The target is bacterial ribosome-binding factor A.

Target sequence: MAKNRISRINDEIQRELSDLLRTVKDPRLHSTMVSITHVETTSDLRYAKIYISALDKSYEKDTLKGLKSAAGYLRRELGAALKLRYTPELVFEADDSIAHGAHILDILHGIEEKEDLRESAEDPEDAEDEGGENT

Starting minibinder: DENPLEILEKQFYKFLYFFYNAVKYAPKSEKKKILKIFKEEYKKFEKVMKKISKRYKGGEKLYKKFKKLYKLLLKLLKKLINQ

This is the structural model for those sequences.
């Protein structure tokens, strides 16, 4: 079993479901902004745990209820979009993991290193902010 | 066990991670809208951070750390949008 296949499937599910959530009409999914923060698909591809965070935590339970109600729709749309032979059943859970949240620190550490290097290089082309001062 | 500063720190990391994923996995047409929401929501979080940071030992240092992390993520998100 190729570990890269599951990792790619997890990423594809996260990307496609993040877009599909916008199409669900259940108002419980639109009371606050909702983000999929992590996807774990079983190695046999039968189940995918979808970890959800709600921007306003007070709507979390209603968000999960709306997702559960829409699970059949979302699974069908996901299967069509990804063209999988079999589409995992979707299990929605709240993302209460401190470890998931703390991963942002690892991501930002890499940016901090780049920022230090740019300051050392002095007057680099900062295209987004400086507008092509390069001449 | 969890004091207010620890709770605030946990909430802030979840807040940053939320928007990182929201921008990364959004279609290109939606990324700018999400970035605008991120900035607006940070302002709300910042008001809470200022209030708590003044009441507890170590709060001012944590608040400065949060501002630095916010600026770093903002730069990352802008690059994701502009690529």
């Amino acid at each position: 079993m190729a570990k890269n296949r599951i990792s790619r499937i997890n990423d594809e599910i996260q990307r496609e479901l993040s877009d599909l959530l916008r199409t669900v009409k259940d108002p419980r999914l639109h009371s606050t902004m909702v983000s999929i923060t992590h996807v774990e698909t079983t190695s046999d591809l039968r189940y995918a745990k979808i970890y959800i965070s709600a921007l306003d935590k007070s709507y979390e339970k209603d968000t999960l209820k709306g997702l559960k109600s829409a699970a059949g729709y979302l699974r069908r749309e996901l299967g069509a979009a990804l063209k999988l032979r079999y589409t995992p059943e979707l299990v929605f859970e709240a993302d209460d993991s401190i470890a998931h949240g703390a991963h942002i620190l690892d991501i930002l550490h890499g940016i901090e290193e780049k920022e230090d290097l740019r300051e050392s290089a002095e007057d680099p082309e900062d295209a987004e902010d400086e507008g092509g001062e390069n001449t | 066990d969890e004091n207010p500063l620890e709770i605030l720190e946990k909430q802030f990391y979840k807040f940053l991670y939320f928007f990182y994923n929201a921008v990364k996995y959004a279609p290109k047409s939606e990324k700018k809208k999400i970035l605008k929401i991120f900035k607006e929501e940070y302002k709300k979080f910042e008001k809470v951070m200022k209030k708590i940071s003044k009441r507890y030992k170590g709060g001012e240092k944590l608040y400065k750390k949060f501002k630095k992390l916010y600026k770093l993520l903002l730069k990352l998100l802008k690059k994701l949008i502009n690529q």

Every structure and every effect on binding described here comes from computation rather than experiment.

## Candidate 1: Tyr17Met and Leu76Glu

Together, Tyr17Met and Leu76Glu appear to have no effect on predicted binding. Tyr17, on the binder's first helix, hydrogen-bonds to the backbone of target Thr37 and lies against His100, Gly101 and Ile104. Methionine gives up that bond and settles against target His103, Ile104 and Ile107, where new nonpolar contact may offset the loss. On helix 3, Glu76 meets target Ile111 as the leucine did. The starting design remains the baseline.

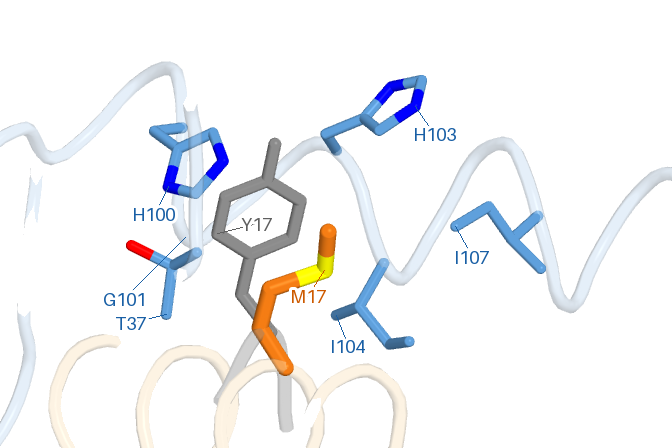
Tyr17Met, with the old side chain in gray, the new one in orange, and target residues including Thr37, His103, Ile104 and Ile107 in blue. Only one of the repeated predictions is pictured each time, with dashes for its possible hydrogen bonds; the description keeps to bonds found in a majority of the models.

## Candidate 2: Lys10Gln and Tyr13Leu

If you make Lys10Gln and Tyr13Leu, both on helix 1, predicted binding goes up. Gln10 keeps the lysine's contact with target Ile98. Where Tyr13 met target Leu105, Leu13 also reaches Ala102 and Ile104. A compact aliphatic side chain may fit this hydrophobic face of the target helix better, though the substitutions arrive together and neither can claim the gain alone. Both are carried into the new baseline.

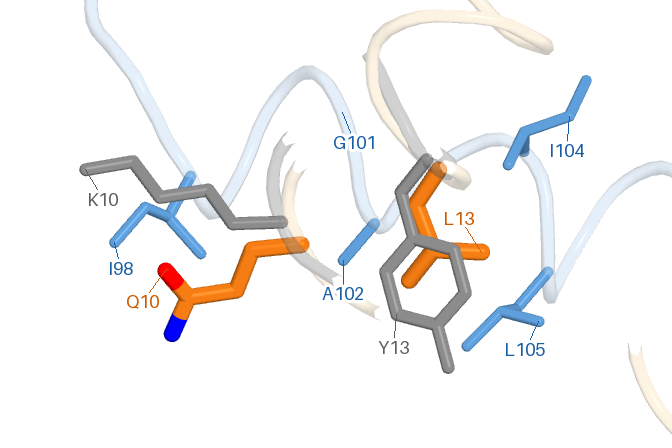
Tyr13Leu and Lys10Gln beside target Ile98, Ala102, Ile104 and Leu105.

## Candidate 3: Glu41Arg

Per the model, binding after Glu41Arg moves neither up nor down from the baseline. This helix 2 position rests against target Leu55 with either side chain, which suggests that the contact depends little on charge. Binder Phe19 loses touch with target Met33 at no evident net cost. Glu41 stays.

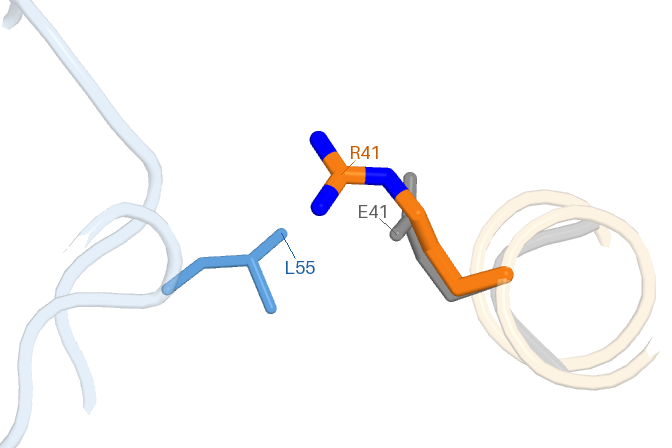
Glu41Arg next to target Leu55.

## Candidate 4: Tyr25Gln

Were the binder to take on Tyr25Gln, the predicted result would be a large loss of binding. Tyr25, near the end of helix 1, hydrogen-bonds to target Asp11 and lies along Gln14 and Arg15. Glutamine bonds instead to target Ser18 and the backbone of Ile36.

The disturbance spreads: binder Phe18 loses its backbone hydrogen bond to target Ser35, and binder Asn21 loses its hold on target Gln14 and Thr37. The tyrosine probably helps seat this stretch of helix, and the baseline keeps it.

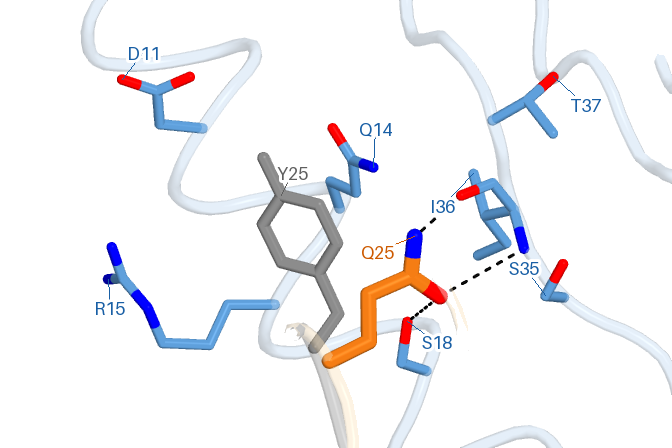
Tyr25Gln among target Asp11, Gln14, Arg15, Ser18 and Ile36.

## Candidate 5: Leu13Tyr and Tyr25Gln

In the model, the variant with Leu13Tyr and Tyr25Gln performs far worse than the baseline. The restored Tyr13 touches target Ala102 and Leu105 but misses Ile104. Gln25 again turns to target Ser18 and Ile36, with the same losses at binder Phe18 and Asn21. Since Tyr25Gln causes a large drop by itself, this tells us little about position 13. Neither substitution is kept.

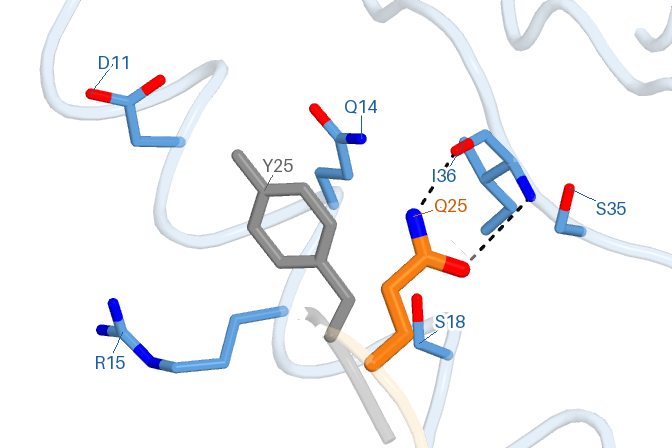
Tyr25Gln with target Asp11, Gln14, Arg15, Ser18, Ser35 and Ile36.

## Candidate 6: Lys68Arg

Lys68Arg is likely a wash for predicted binding. On helix 3, Lys68 forms a salt bridge with target Glu112, whereas arginine only grazes Glu112 and Asp116. The positive charge survives but the close pairing does not, so that bridge seems to contribute little. The baseline is unchanged.

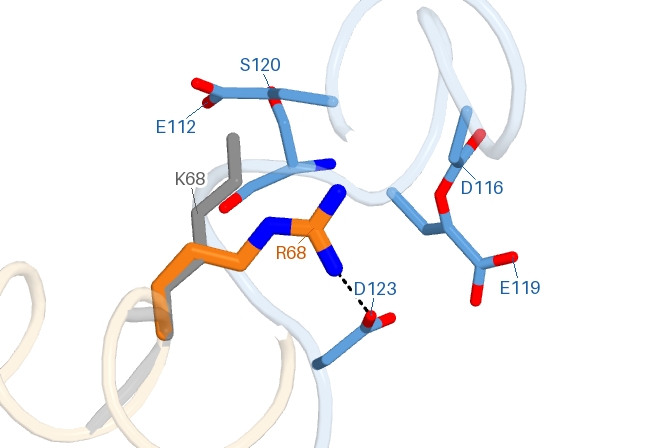
Lys68Arg near target Glu112 and Asp116, with the old binder superimposed on the new pose.

## Candidate 7: Leu72Phe

Leu72Phe appears to leave modelled binding unchanged. Leu72, one turn further along helix 3, contacts target Leu108 and Glu112. Phenylalanine preserves those contacts and extends to target Leu117. There is evidently room for a ring, but the added hydrophobic surface brings no clear benefit, and leucine is retained.

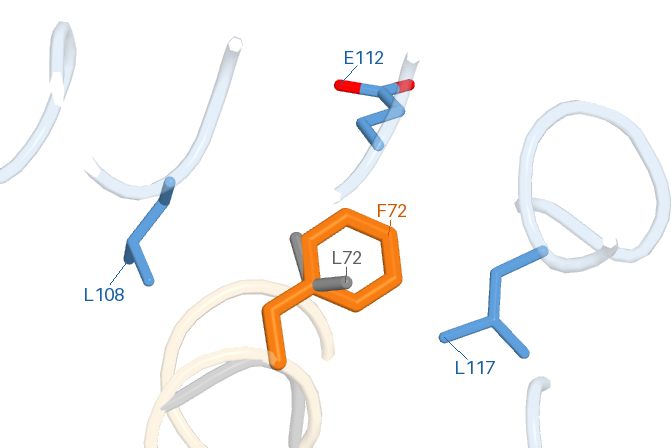
Leu72Phe against target Leu108, Glu112 and Leu117, with the old binder overlaid on the new pose.

## Candidate 8: Tyr25Ala and Leu72Arg

Make Tyr25Ala and Leu72Arg together, and computed binding falls sharply. Alanine cannot reach the tyrosine's target partners, Asp11, Gln14 and Arg15, and merely brushes Ser18. Arg72 gives up target Leu108 and forms a salt bridge with Glu112, while binder Lys68 loses its own bridge to that residue. Given candidate 4, the missing tyrosine is the likelier cause, although Leu72Arg is not tested alone. Both are dropped.

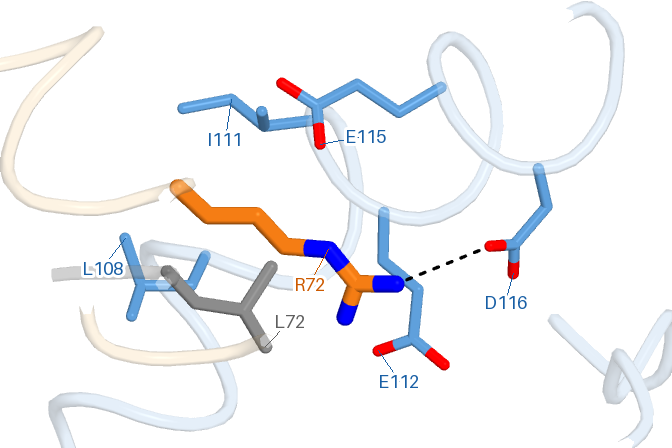
Leu72Arg among target Leu108, Ile111, Glu112 and Glu115.

## Candidate 9: Leu13Ser and Tyr25Glu

Per the model, binding after Leu13Ser and Tyr25Glu moves steeply downward. Small, polar Ser13 only skims target Gly101, Ile104 and Leu105, where leucine made close hydrophobic contact. Glu25 lies against target Arg15 and Ser18, but the hydrogen bond to Asp11 is gone, and a carboxylate is a poor partner for that acidic residue. Either substitution could contribute, and the baseline takes neither.

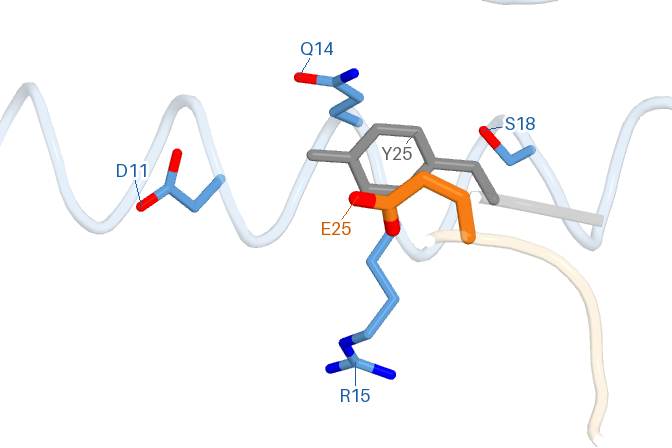
Tyr25Glu beside target Asp11, Gln14, Arg15 and Ser18.

## Candidate 10: Phe18Tyr

Were the binder to adopt Phe18Tyr, we would expect a large loss of binding. Phe18, on helix 1, sits against the target's strands and adjoining loops, touching Met33, Val34, Ser35, Ser53, Ala54 and Leu55. Tyrosine adds a hydrogen bond to the backbone of target Met33 but loses Val34 and Ala54. Binder Ile37 also parts from Met33, while binder Asn21 gains a bond to the backbone of target Thr37.

The new hydrogen bonds apparently cannot repay a poorer fit of the ring, or the cost of stripping water from its hydroxyl. Phe18 stays.

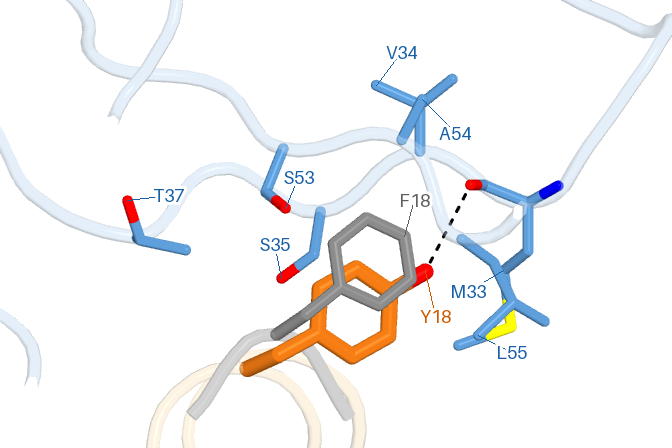
Phe18Tyr against target Met33, Val34, Ser35, Ser53, Ala54 and Leu55.

## Candidate 11: Phe18Trp and Tyr25Arg

The variant with Phe18Trp and Tyr25Arg is predicted to perform far worse than the baseline. The model cannot place this binder reliably, so there are no new contacts to interpret. Tryptophan may be too bulky for the phenylalanine's site, and arginine may not replace the tyrosine beside target Asp11 and Arg15, but both ideas are conjecture. The pair is discarded.

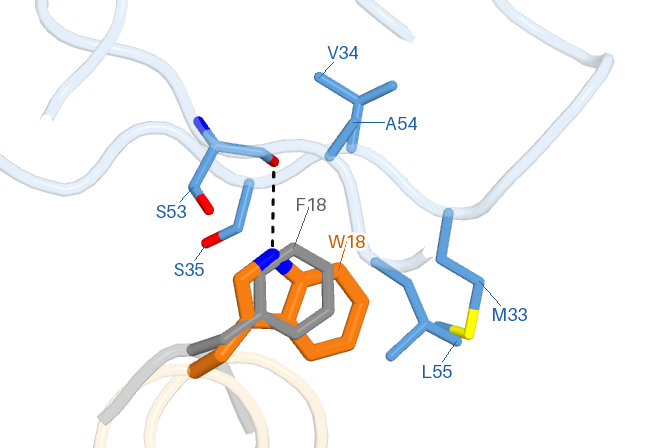
Phe18Trp with target Met33, Val34, Ser35, Ser53, Ala54 and Leu55.

## Candidate 12: Phe18Asn and Glu30Gln

Combining Phe18Asn with Glu30Gln is likely a major setback for predicted binding. Asn18 hydrogen-bonds to target Ser53 but surrenders the ring's broad packing and the backbone bond to target Ser35. On helix 2, Gln30 still touches target Arg22, without the glutamate's salt bridge. A new bond from binder Lys14 to the backbone of target Asp95 does not rescue the design. Losing the ring probably matters most, though the effects are not separated, and neither substitution goes forward.

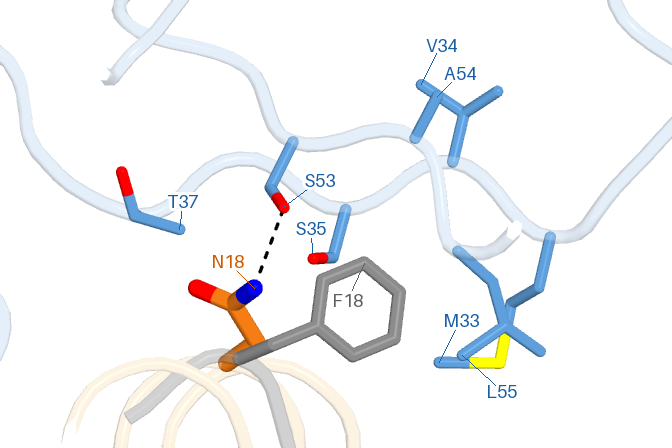
Phe18Asn near target Met33, Ser35, Ser53 and Leu55.

## Candidate 13: Leu72Tyr

Leu72Tyr appears to make no difference to computed binding. Tyrosine keeps the contact with target Glu112 and exchanges Leu108 for Ile111 and Glu115, further along the target helix. As with phenylalanine, the position seems to accommodate a ring without profiting from it. The baseline keeps Leu72.

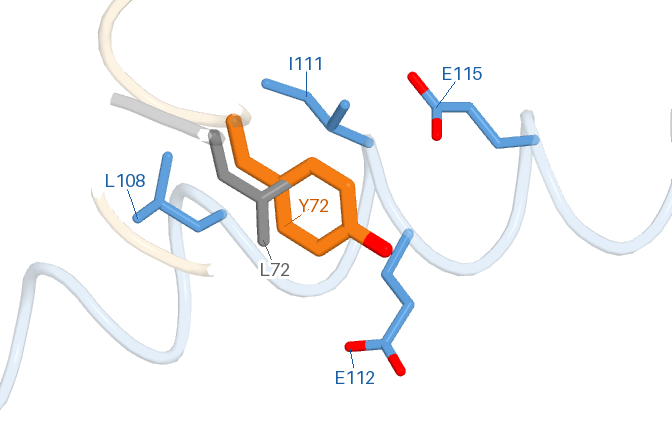
Leu72Tyr alongside target Leu108, Ile111, Glu112 and Glu115.

## Candidate 14: Tyr25Asn and Ile37Trp

If you introduce Tyr25Asn and Ile37Trp, predicted binding goes down a long way. Asn25 touches target Ser18 in place of Asp11, Gln14 and Arg15. On helix 2, Trp37 retains the isoleucine's contact with target Met33 and adds Leu55. Elsewhere, binder Asn21 slips off target Thr37, and binder Leu72 off target Leu108. The drop resembles those seen with other replacements of Tyr25, so any effect of the tryptophan may be masked. Both are set aside.

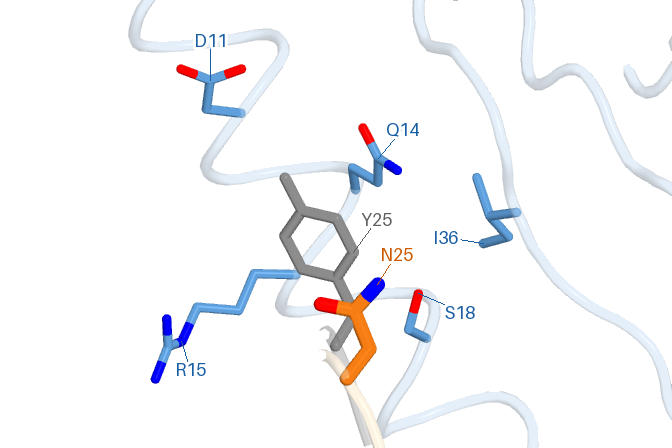
Tyr25Asn among target Asp11, Gln14, Arg15 and Ser18.

## Candidate 15: Tyr17Trp

Per the model, binding after Tyr17Trp moves upward from the baseline. Tryptophan keeps the hydrogen bond to the backbone of target Thr37 and the packing against Thr37, His100, Gly101, His103 and Ile104. The partners are identical, so they alone do not explain the gain. Plausibly the larger indole covers the same surface more fully while still offering a hydrogen-bond donor, which methionine lacks. Trp17 joins Gln10 and Leu13 in the baseline.

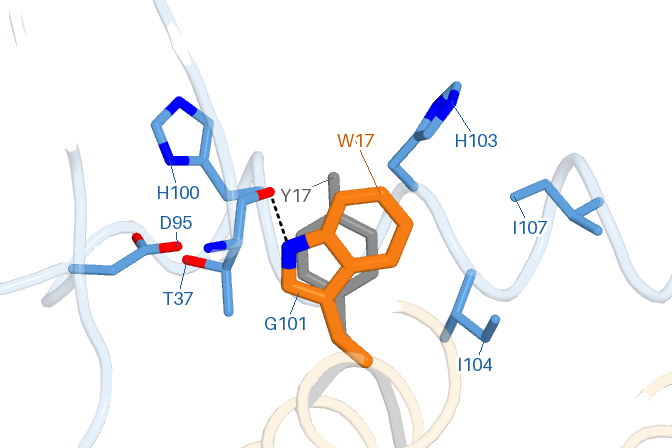
Tyr17Trp against target Thr37, His100, Gly101, His103 and Ile104.

## Candidate 16: Lys14Arg

Were the binder to take on Lys14Arg, the expected result would be no change in binding. Lys14, on helix 1, sits near the like charge of target Lys57. Arginine remains close to it and adds a salt bridge to target Asp96, but binder Glu30 loses its contact and bridge with target Arg22. The gain and loss may simply cancel, and Lys14 is retained.

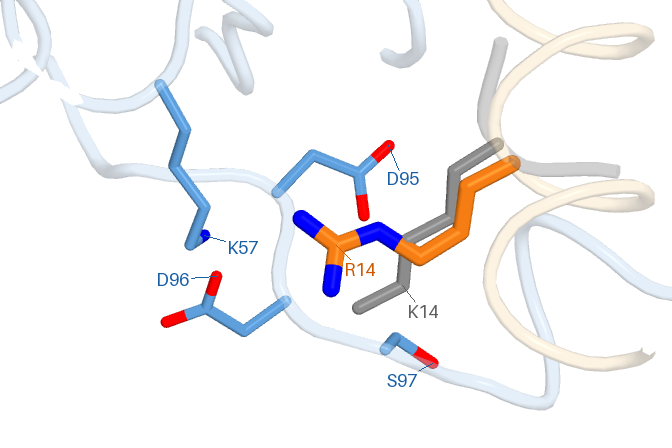
Lys14Arg near target Lys57, Asp95, Asp96 and Ser97.

## Candidate 17: Lys14Tyr and Glu41Val

As modelled, the variant with Lys14Tyr and Glu41Val performs worse than the baseline. Tyr14 removes the positive charge near target Lys57 but makes only glancing contact with target Asp95, and the short Val41 scarcely reaches target Leu55. Binder Trp17 also loses its hydrogen bond to the backbone of target Thr37. Those losses may outweigh any relief of repulsion, though neither substitution can be singled out. The baseline stands.

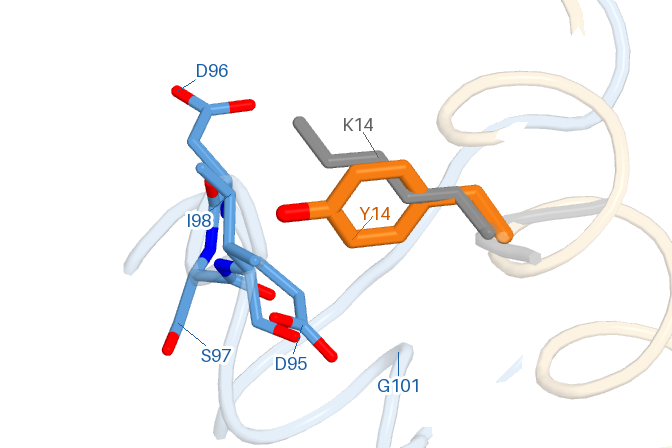
Lys14Tyr beside target Asp95, Asp96, Ser97 and Ile98.

## Candidate 18: Lys68Arg and Lys75Ile

Lys68Arg with Lys75Ile is predicted to be a wash. This time Arg68 preserves the salt bridge to target Glu112. Ile75, also on helix 3, rests against target Glu115, giving up the lysine's bridge to it and the contact with target Asn134. Again a charge pair on this helix looks dispensable, perhaps because water competes well for such groups. Neither substitution is adopted.

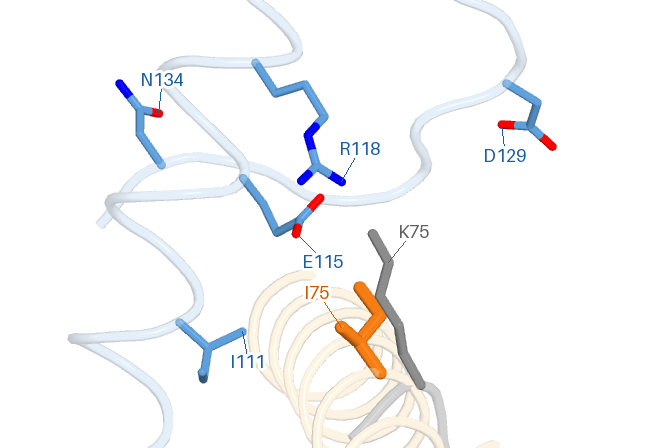
Lys75Ile with target Ile111, Glu115, Arg118 and Asn134.

## Candidate 19: Phe18Tyr

With Trp17 now in place, Phe18Tyr appears to impair predicted binding, though less severely than in candidate 10. Tyr18 again hydrogen-bonds to the backbone of target Met33, and this time it keeps Ala54. It still loses target Val34, and binder Ile37 again separates from target Met33. The recurrence supports the idea that the hydroxyl disturbs local packing, and phenylalanine is kept.

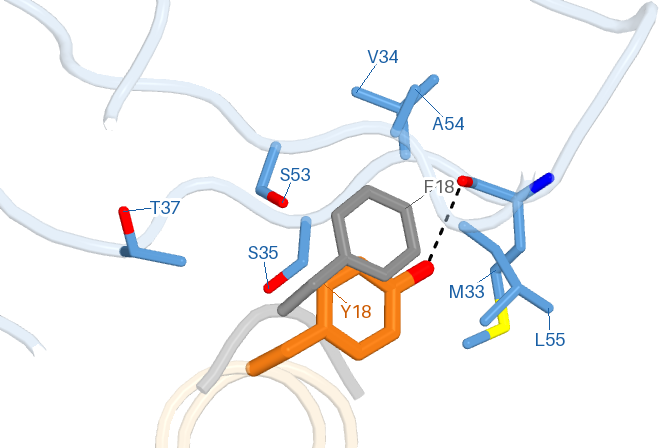
Phe18Tyr among target Met33, Val34, Ser35, Ala54 and Leu55.

## The resulting design

The best design carries Lys10Gln, Tyr13Leu and Tyr17Trp. It is predicted to bind far better than the starting design, with a confidently modelled interface.

Final sequence: DENPLEILEQQFLKFLWFFYNAVKYAPKSEKKKILKIFKEEYKKFEKVMKKISKRYKGGEKLYKKFKKLYKLLLKLLKKLINQ

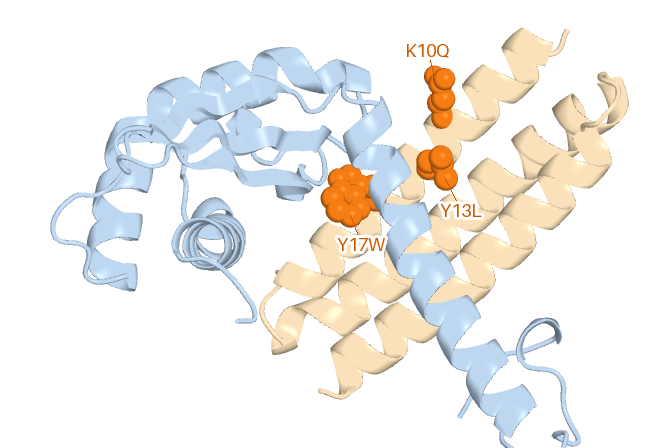
The whole final complex, with the target in pale blue, the binder in pale orange and the side chains that differ from the start as orange spheres.

## What the predictions favor

The predictions put most of the weight on the binder's first helix. At position 18 they favor phenylalanine, whose nonpolar ring fits the target surface around Met33, Val34 and Leu55. At position 25 they favor tyrosine, which lies along target Gln14 and Arg15 while hydrogen-bonding to Asp11. Position 17 does best with tryptophan, a broad ring that can also bond to the backbone of target Thr37. Leucine at 13, facing target Ile104 and Leu105, is favored in combination with glutamine at 10.

Helices 2 and 3 look more permissive where tested. Arginine at binder position 41 or 68, or an aromatic ring at 72, leaves predicted binding about the same, and rearranging salt bridges brings no gain.

The changes to avoid are those at binder Phe18 and Tyr25, since every candidate that replaces either is predicted to bind less well, even when it forms new hydrogen bonds. Against this target, the predictions favor well-fitted aromatic side chains, with hydrogen bonds that come at no cost to their packing.